Student: The target is the TrfB transcriptional repressor protein domain-containing protein from Pseudomonas, and the binder is a nanobody. Residue numbers run sequentially along each chain, not by an antibody numbering scheme.
Target sequence: MPERYTLEHWEQCLPAMKRLHPDTLAIARAVFVDGVKPIEVARHTGRSAQNVNSALKRVEPYLQKGAAGLVFVGVWLPPDLAEQVRQMAAQYEPNEGGSPQ
Starting nanobody: QVQLVESGGSLVQPGGSLRLSCAASGRTSLVLVSGWFRQAPGKEREFVAAIRLYNGRTNYADSAKGRFTLSRDNTKNTVYLQMNSLKPDDTAVYYCAASSSLSRISNPEEYQYWGQGTQVTVSS

Predicted structure:
Amino acid sequence: MPERYTLEHWEQCLPAMKRLHPDTLAIARAVFVDGVKPIEVARHTGRSAQNVNSALKRVEPYLQKGAAGLVFVGVWLPPDLAEQVRQMAAQYEPNEGGSPQ
Amino acid sequence: QVQLVESGGSLVQPGGSLRLSCAASGRTSLVLVSGWFRQAPGKEREFVAAIRLYNGRTNYADSAKGRFTLSRDNTKNTVYLQMNSLKPDDTAVYYCAASSSLSRISNPEEYQYWGQGTQVTVSS
């Protein structure tokens, strides 16, 4: 059984996951928060086990970042301040592909 | 994406019975919970009952327990609320709702899809 997370934890991570497809989020919430077995999600939805597992793999890193104590912050900033924020955040993103400057 | 249509609301005498239906259409494959709420004039929507669509487990409000039975027909994407021993206090508009989450199933804010409602009136 995949690791379970509280609803509060899910909600704290959700702003970071808004680019994911709603179907992916619904599948992952059912498993990670609500405790529905992946095979039961597949049976109920008519999706393959592989499709369900792919959704779980897409979401799990975000939940793990929250469990490590990271907090997602989404704000509107002028471009120069936004770049400063991106630079501060870079140290917490393994293999973000950032180039040294 | 999901449309819900209630039917079966009617005028009935105290002690009578009524069966409400909620038919779902559209993208129903990710709907995990279906619930019934009711709203009397001037009151907030009140939880009545919910069913987990993947295993059939039900939850009932105290006011419904022992009198109402929620069931499902998976082949028709329809849930039924059988209401027995009806009382004047049961008079309300009954709404069907659906959600992709099992969390807080008695909380109307957790439901993404709602029907238009069906009137149930219990009067002599």
Where on the target does this nanobody sit?

Tutor: Mostly on helices, along a face that mixes oily and charged side chains. The oily part includes the target's L7, A26, I27, A30 and V36. Around it lie acidic E11, D23, D34 and E40, basic R29, and H44 and T45. The nanobody's CDR1 covers D23, I27, A30, H44 and T45; Y54 in CDR2 rests on V36 and H44; CDR3 reaches L7, E11, R29 and D34. All of this is modelled: the structures and the binding outcomes are computed, and experiments could disagree.

Student: Take the starting design as the template. The first variant carries R27->L in CDR1 and L53->P in CDR2. R27 forms a salt bridge with the target's D23, and L53 only grazes H44. What happens?

Tutor: The pair is predicted to be harmful, so the template stays. The model offers no pose it trusts for the variant, so the new contacts are unknown. Leucine cannot pair with D23's negative charge, which may contribute, but proline can also disturb a loop, and the two effects aren't separated.

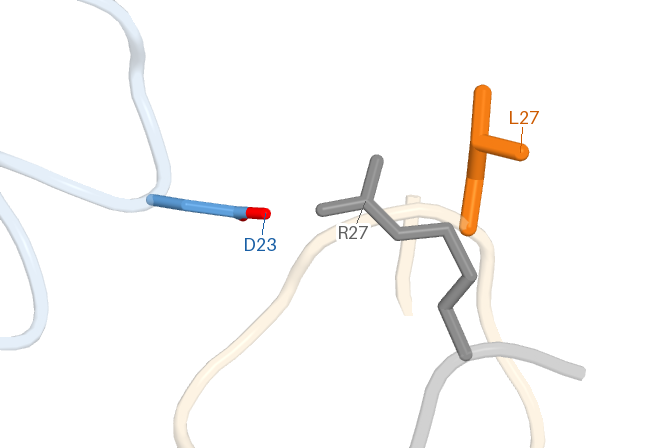
R27->L beside the target's D23, with the old side chain in gray, the new one in orange and the target in blue. The close-ups each come from a single predicted structure, whose polar contacts are dashed; some don't hold up in repeat predictions, and the text doesn't count them.

Student: Next, L32->G in CDR1 with Y54->Q in CDR2. L32 packs against the target's A30 and H44, while Y54 covers V36 and H44.

Tutor: A predicted loss, and the template is unchanged. Again the pose is too uncertain to read contacts from. Glycine has no side chain to cover A30, so lost oily contact is a plausible cause, though glutamine replaces a ring at the same time.

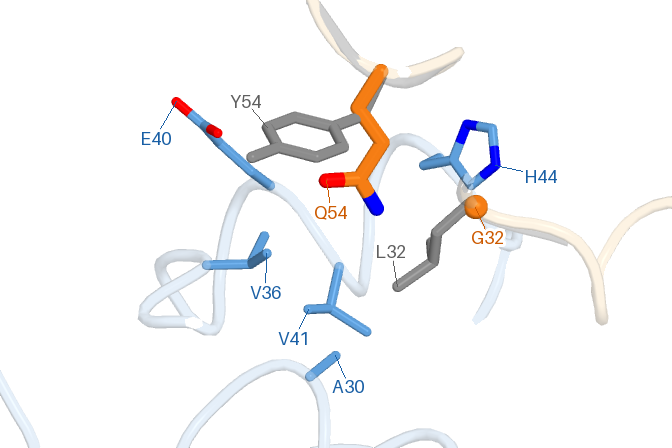
L32->G and Y54->Q laid onto the earlier design's pose, near the target's A30, V36, E40, V41 and H44.

Student: Now S29->Y in CDR1 and Y54->D in CDR2. S29 is a small residue packed against T45, and Y54 is the same tyrosine on V36 and H44.

Tutor: This variant is predicted to be harmful too, and it is set aside. No reliable pose shows where the new side chains go. Aspartate swaps a broad ring for a small charged group, a poor match for oily V36, but the bulkier residue 29 could be at fault as well.

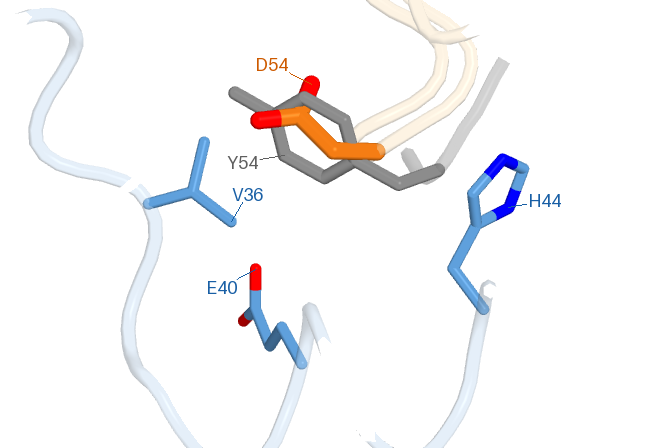
Y54->D laid onto the earlier design's pose, near the target's V36, E40 and H44.

Student: What about S29->V together with L53->F? Here S29 packs on the target's T45, and L53 has only a faint contact with H44.

Tutor: The model expects weaker binding, a predicted loss, so neither substitution is kept. The variant's contacts can't be read with confidence. Valine is larger than serine and may be hard to fit against T45; what phenylalanine does at 53 is left open.

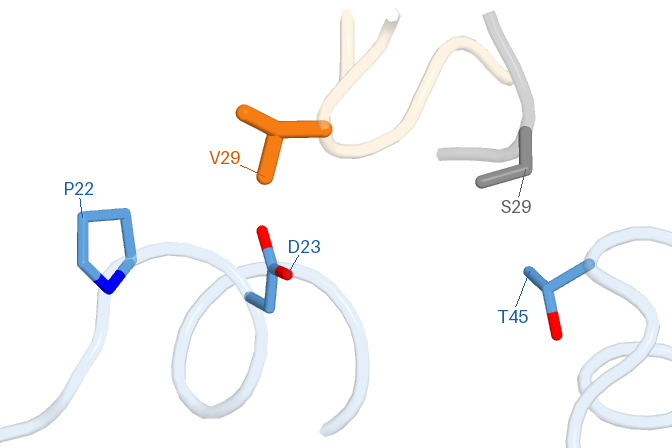
S29->V laid onto the earlier design's pose, near the target's P22, D23 and T45.

Student: Then S29->T with Y54->Q. Threonine keeps serine's hydroxyl but adds a methyl group. The old contacts are S29 on T45 and Y54 on V36 and H44.

Tutor: Predicted to be harmful, and the template holds. The modelled pose is not dependable. Glutamine is polar and has no ring, so it probably covers V36 less well than tyrosine, yet the change at 29 can't be cleared of blame.

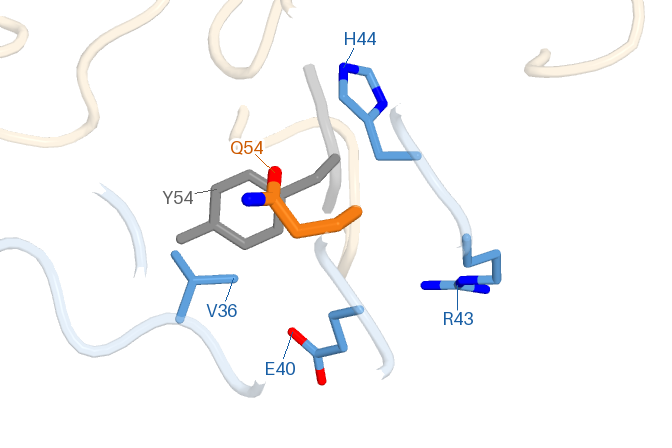
Y54->Q near the target's V36, E40, R43 and H44.

Student: Two CDR1 changes now: R27->W and L30->I. R27 has its salt bridge with D23, and L30 packs on D23, I27 and T45.

Tutor: This pair is predicted to be harmless, with binding about level. Since it brings no gain, the template is kept as it was. There is no trustworthy pose, but the result suggests that the R27 salt bridge is not indispensable, at least when tryptophan takes its place and isoleucine sits at 30.

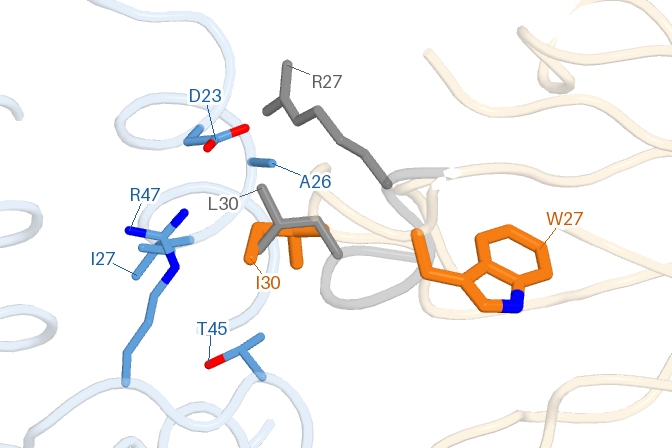
R27->W and L30->I near the target's D23, A26, I27, T45 and R47.

Student: Y54->L in CDR2 comes with S101->D in CDR3. Y54 lies on V36 and H44; S101 packs on the target's R29 and hydrogen-bonds to it.

Tutor: A predicted loss; the template remains. The new contacts are unclear. An acid near R29 should suit it by charge, so that substitution offers no obvious explanation. Leucine stays oily but lacks tyrosine's aromatic ring, which may matter here.

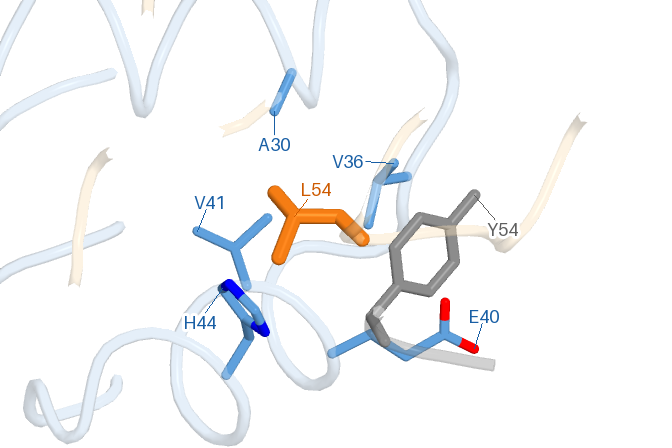
Y54->L near the target's A30, V36, E40, V41 and H44.

Student: L30->I returns, this time with S100->T in CDR3. L30 packs on D23, I27 and T45, and S100 just brushes A26.

Tutor: This combination is predicted to be harmful and isn't adopted. With no solid pose, the contacts don't explain the loss. L30->I was harmless alongside R27->W, so suspicion leans toward S100->T or the particular pairing, without proof.

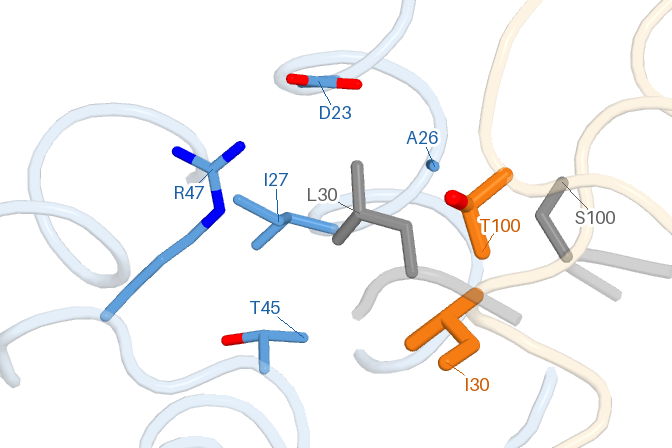
L30->I and S100->T near the target's D23, A26, I27, T45 and R47.

Student: The same two positions, but with aromatic residues: L30->Y and S100->F. The old contacts are again L30 on D23, I27 and T45, and S100 lightly on A26.

Tutor: Predicted to be harmful, so the leucine and serine stay. The model can't place the variant confidently. Tyrosine may be too bulky for the space leucine fills against I27, though phenylalanine at 100 might equally be responsible.

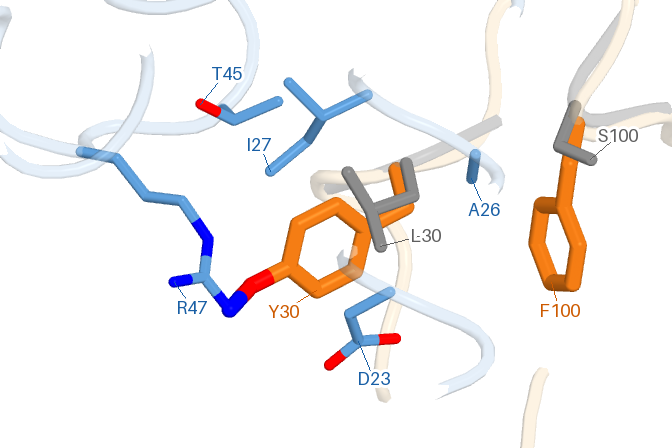
L30->Y and S100->F near the target's D23, A26, I27, T45 and R47.

Student: Next, Y54->H in CDR2 and S103->D in CDR3. Y54 covers V36 and H44. S103 packs on L7 and hydrogen-bonds to D34, both on the target.

Tutor: Another variant that doesn't replace the template: it is a predicted loss. Its contacts are unresolved. Aspartate at 103 would put a negative charge near the target's own acidic D34, a likely source of repulsion, but histidine's share is unknown.

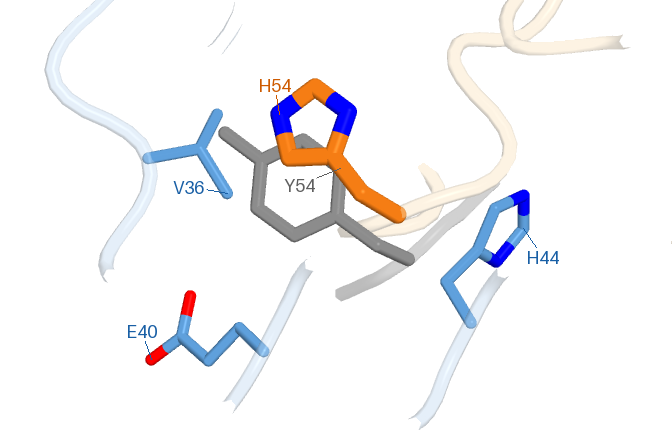
Y54->H near the target's V36, E40 and H44.

Student: L32->F in CDR1, with I105->L in CDR3. L32 packs on A30 and H44, whereas I105 has no steady contact with the target.

Tutor: A large predicted gain, and both substitutions are carried forward in a new template. F32 keeps A30 and H44 and adds T45, while L105 still has no steady target contact. Phenylalanine's larger aromatic surface probably helps, though the two changes weren't tested apart.

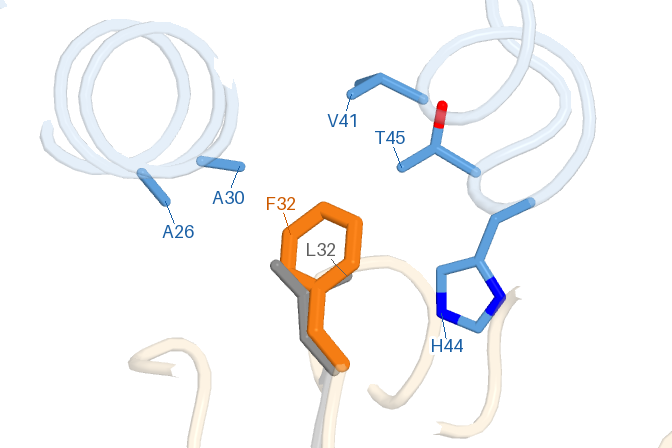
L32->F near the target's A26, A30, V41, H44 and T45.

Student: On that template, Y54->S and L102->H. Y54 now touches V36, E40 and H44. L102, in CDR3, packs on D34, and its backbone hydrogen-bonds to that same target residue.

Tutor: The model predicts a large loss, so the F32 and L105 template stands. No usable pose comes with it. Serine is probably too small to cover what tyrosine covers, but histidine at 102 changes too, so the damage can't be divided between them.

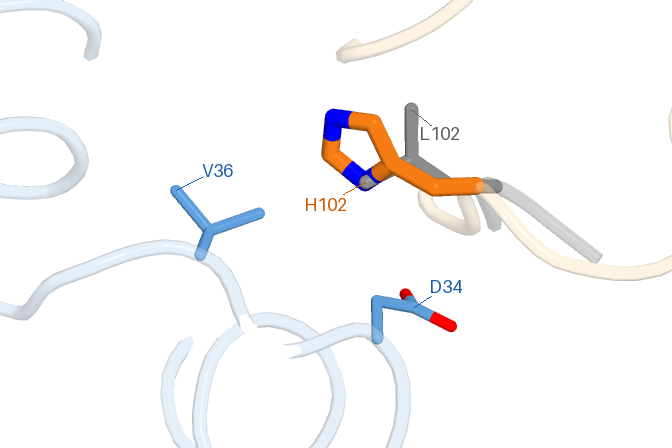
L102->H near the target's D34 and V36.

Student: F32->W, along with Y54->Q. F32 packs on A30, H44 and T45; Y54 covers V36, E40 and H44.

Tutor: Strongly harmful, by prediction, and the template keeps its phenylalanine and tyrosine. The variant's pose is not reliable. Tryptophan is larger still and may overfill the space beside A30, but glutamine at 54 is a second possible cause.

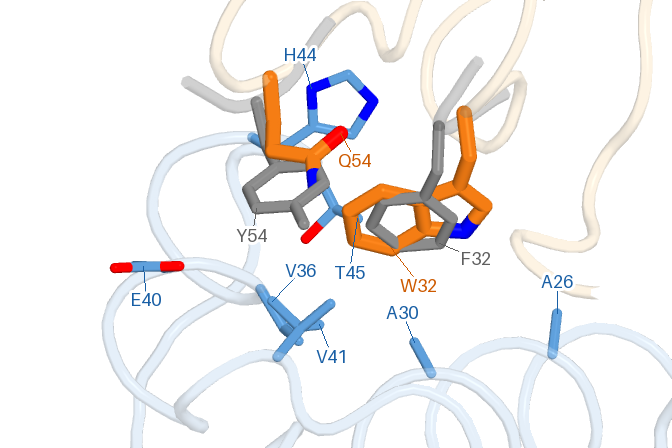
F32->W and Y54->Q near the target's A26, A30, V36, E40, V41, H44 and T45.

Student: L30->V with Y54->T, two smaller side chains. In this template L30 packs on D23, A26 and I27, and Y54 on V36, E40 and H44.

Tutor: A predicted loss, so the template is retained. This time the contacts are readable: V30 keeps D23 and A26 but loses I27, and T54 keeps V36 and H44 but loses E40. F32 gains A26 and L102 gains V36, apparently not enough to compensate. Shorter side chains probably cover less of the target.

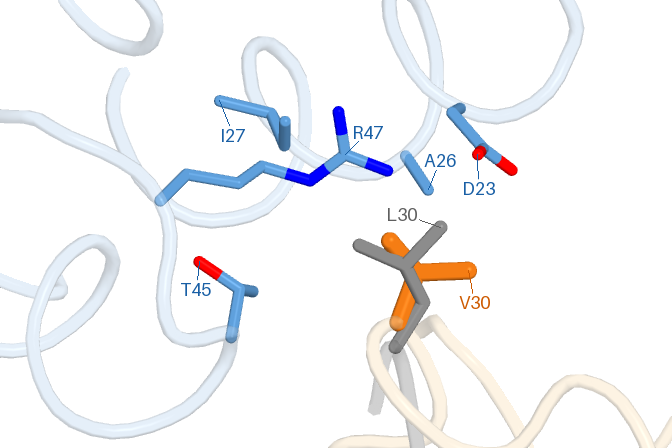
L30->V near the target's D23, A26, I27, T45 and R47.

Student: S34->T in CDR1 and S100->K in CDR3. S34 has no steady target contact, and S100 just brushes A26.

Tutor: Predicted to be harmless, with no real change, and neither is carried forward. T34 still touches nothing steadily. K100 comes only lightly near D23 and A26, while F32 loses T45 and L102 loses its backbone hydrogen bond to D34. Lysine's charge suits acidic D23, but those losses may offset any benefit.

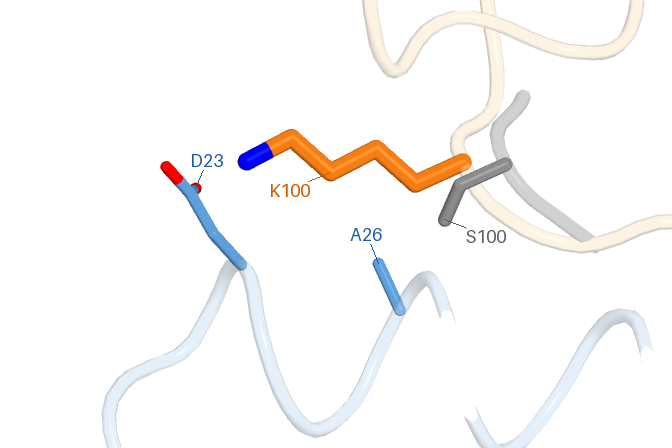
S100->K near the target's D23 and A26.

Student: S29->Y with L102->R. S29 packs on T45; L102 packs on D34 and hydrogen-bonds to it through its backbone.

Tutor: A large predicted loss, and the template is untouched. The pose can't be trusted. Arginine's positive charge should suit D34, so charge alone doesn't account for the result, and the contacts give no explanation.

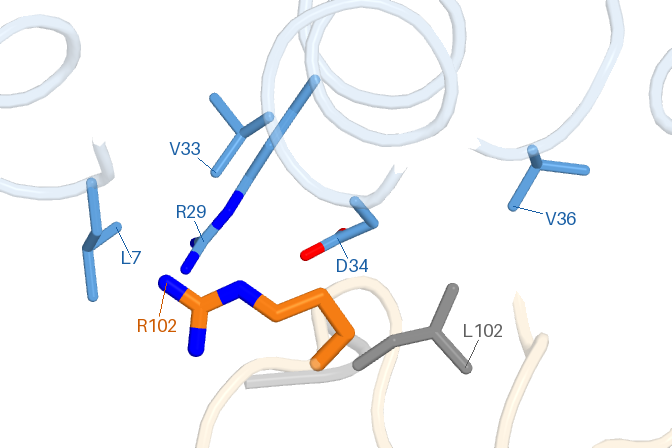
L102->R laid onto the earlier design's pose, near the target's L7, R29, V33, D34 and V36.

Student: V33->A in CDR1 and S100->R in CDR3. V33 makes no steady contact with the target, and S100 makes only its faint one with A26.

Tutor: The pair is predicted to be helpful, a plain gain, and both join the template. A33 still has no steady contact. R100 forms a salt bridge with D23, and its side chain hydrogen-bonds to the backbone of P22. L30 also regains T45. On the other side, S101 loses its hydrogen bond to R29, and R104 now lies near R29, like charge to like. The opposite charges of R100 and D23 probably help, though V33->A isn't isolated.

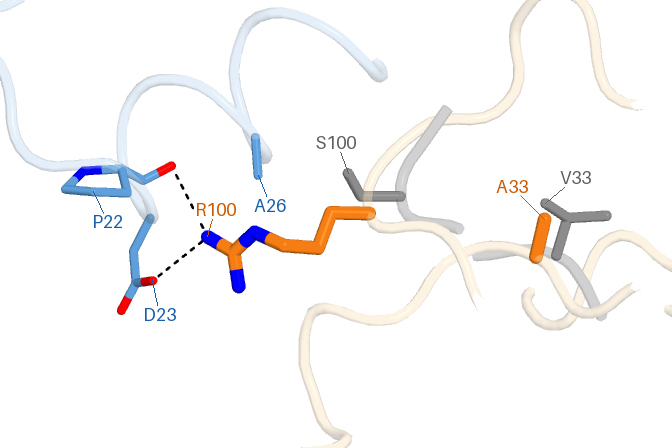
V33->A and S100->R near the target's P22, D23 and A26.

Student: Which design ends up best, and how does it differ from the start?

Tutor: This last template does. It carries L32->F, V33->A, S100->R and I105->L, and its binding is predicted to be far better than the starting design's. The model is moderately confident in its interface.
Final nanobody: QVQLVESGGSLVQPGGSLRLSCAASGRTSLVFASGWFRQAPGKEREFVAAIRLYNGRTNYADSAKGRFTLSRDNTKNTVYLQMNSLKPDDTAVYYCAASRSLSRLSNPEEYQYWGQGTQVTVSS

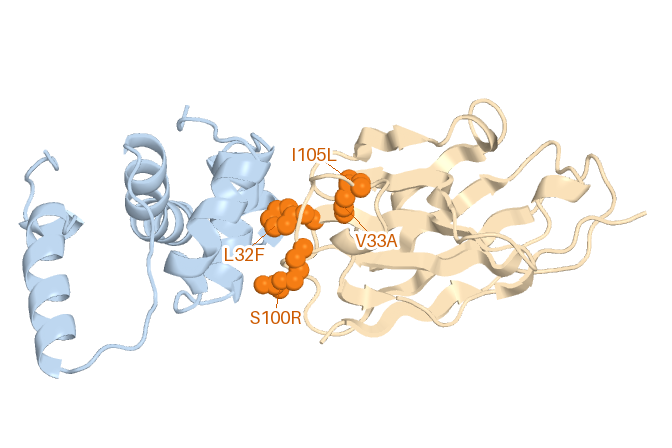
The whole final complex, with the target in pale blue, the nanobody in pale orange and the side chains that differ from the start as orange spheres.

Student: So what does this target want from a binder?

Tutor: The predictions favor an oily, well-fitted CDR1. Position 32 wants phenylalanine: variants with glycine or tryptophan there lose, and the gain with phenylalanine came alongside I105->L. Position 30 favors leucine, against D23, I27 and T45. Valine and tyrosine appear only in losing pairs, while isoleucine is harmless in one pair and harmful in another. At 29, a small serine against T45 is the safest choice, since threonine, valine and tyrosine all appear in losing variants.

In CDR2, keep tyrosine at 54, over V36, E40 and H44. Every replacement tried, whether polar, acidic, oily or simply smaller, sits in a losing variant, though always with a partner change.

In CDR3, position 100 favors a positive charge that can reach D23. Arginine is in the helpful pair, lysine in a harmless one, and threonine and phenylalanine in harmful ones. Keep leucine at 102, by D34, because histidine and arginine come with large predicted losses. Keep serine at 101 and 103; an added acid accompanies a loss at each, and near D34 repulsion is a sensible worry. R104 and E110 form modelled salt bridges with the target's E11 and R29, but neither was varied.

Some questions stay open. The R27 salt bridge may be dispensable, and position 53 was never tested alone. Because all the substitutions came in pairs, single changes would be the clearest next test of these lessons.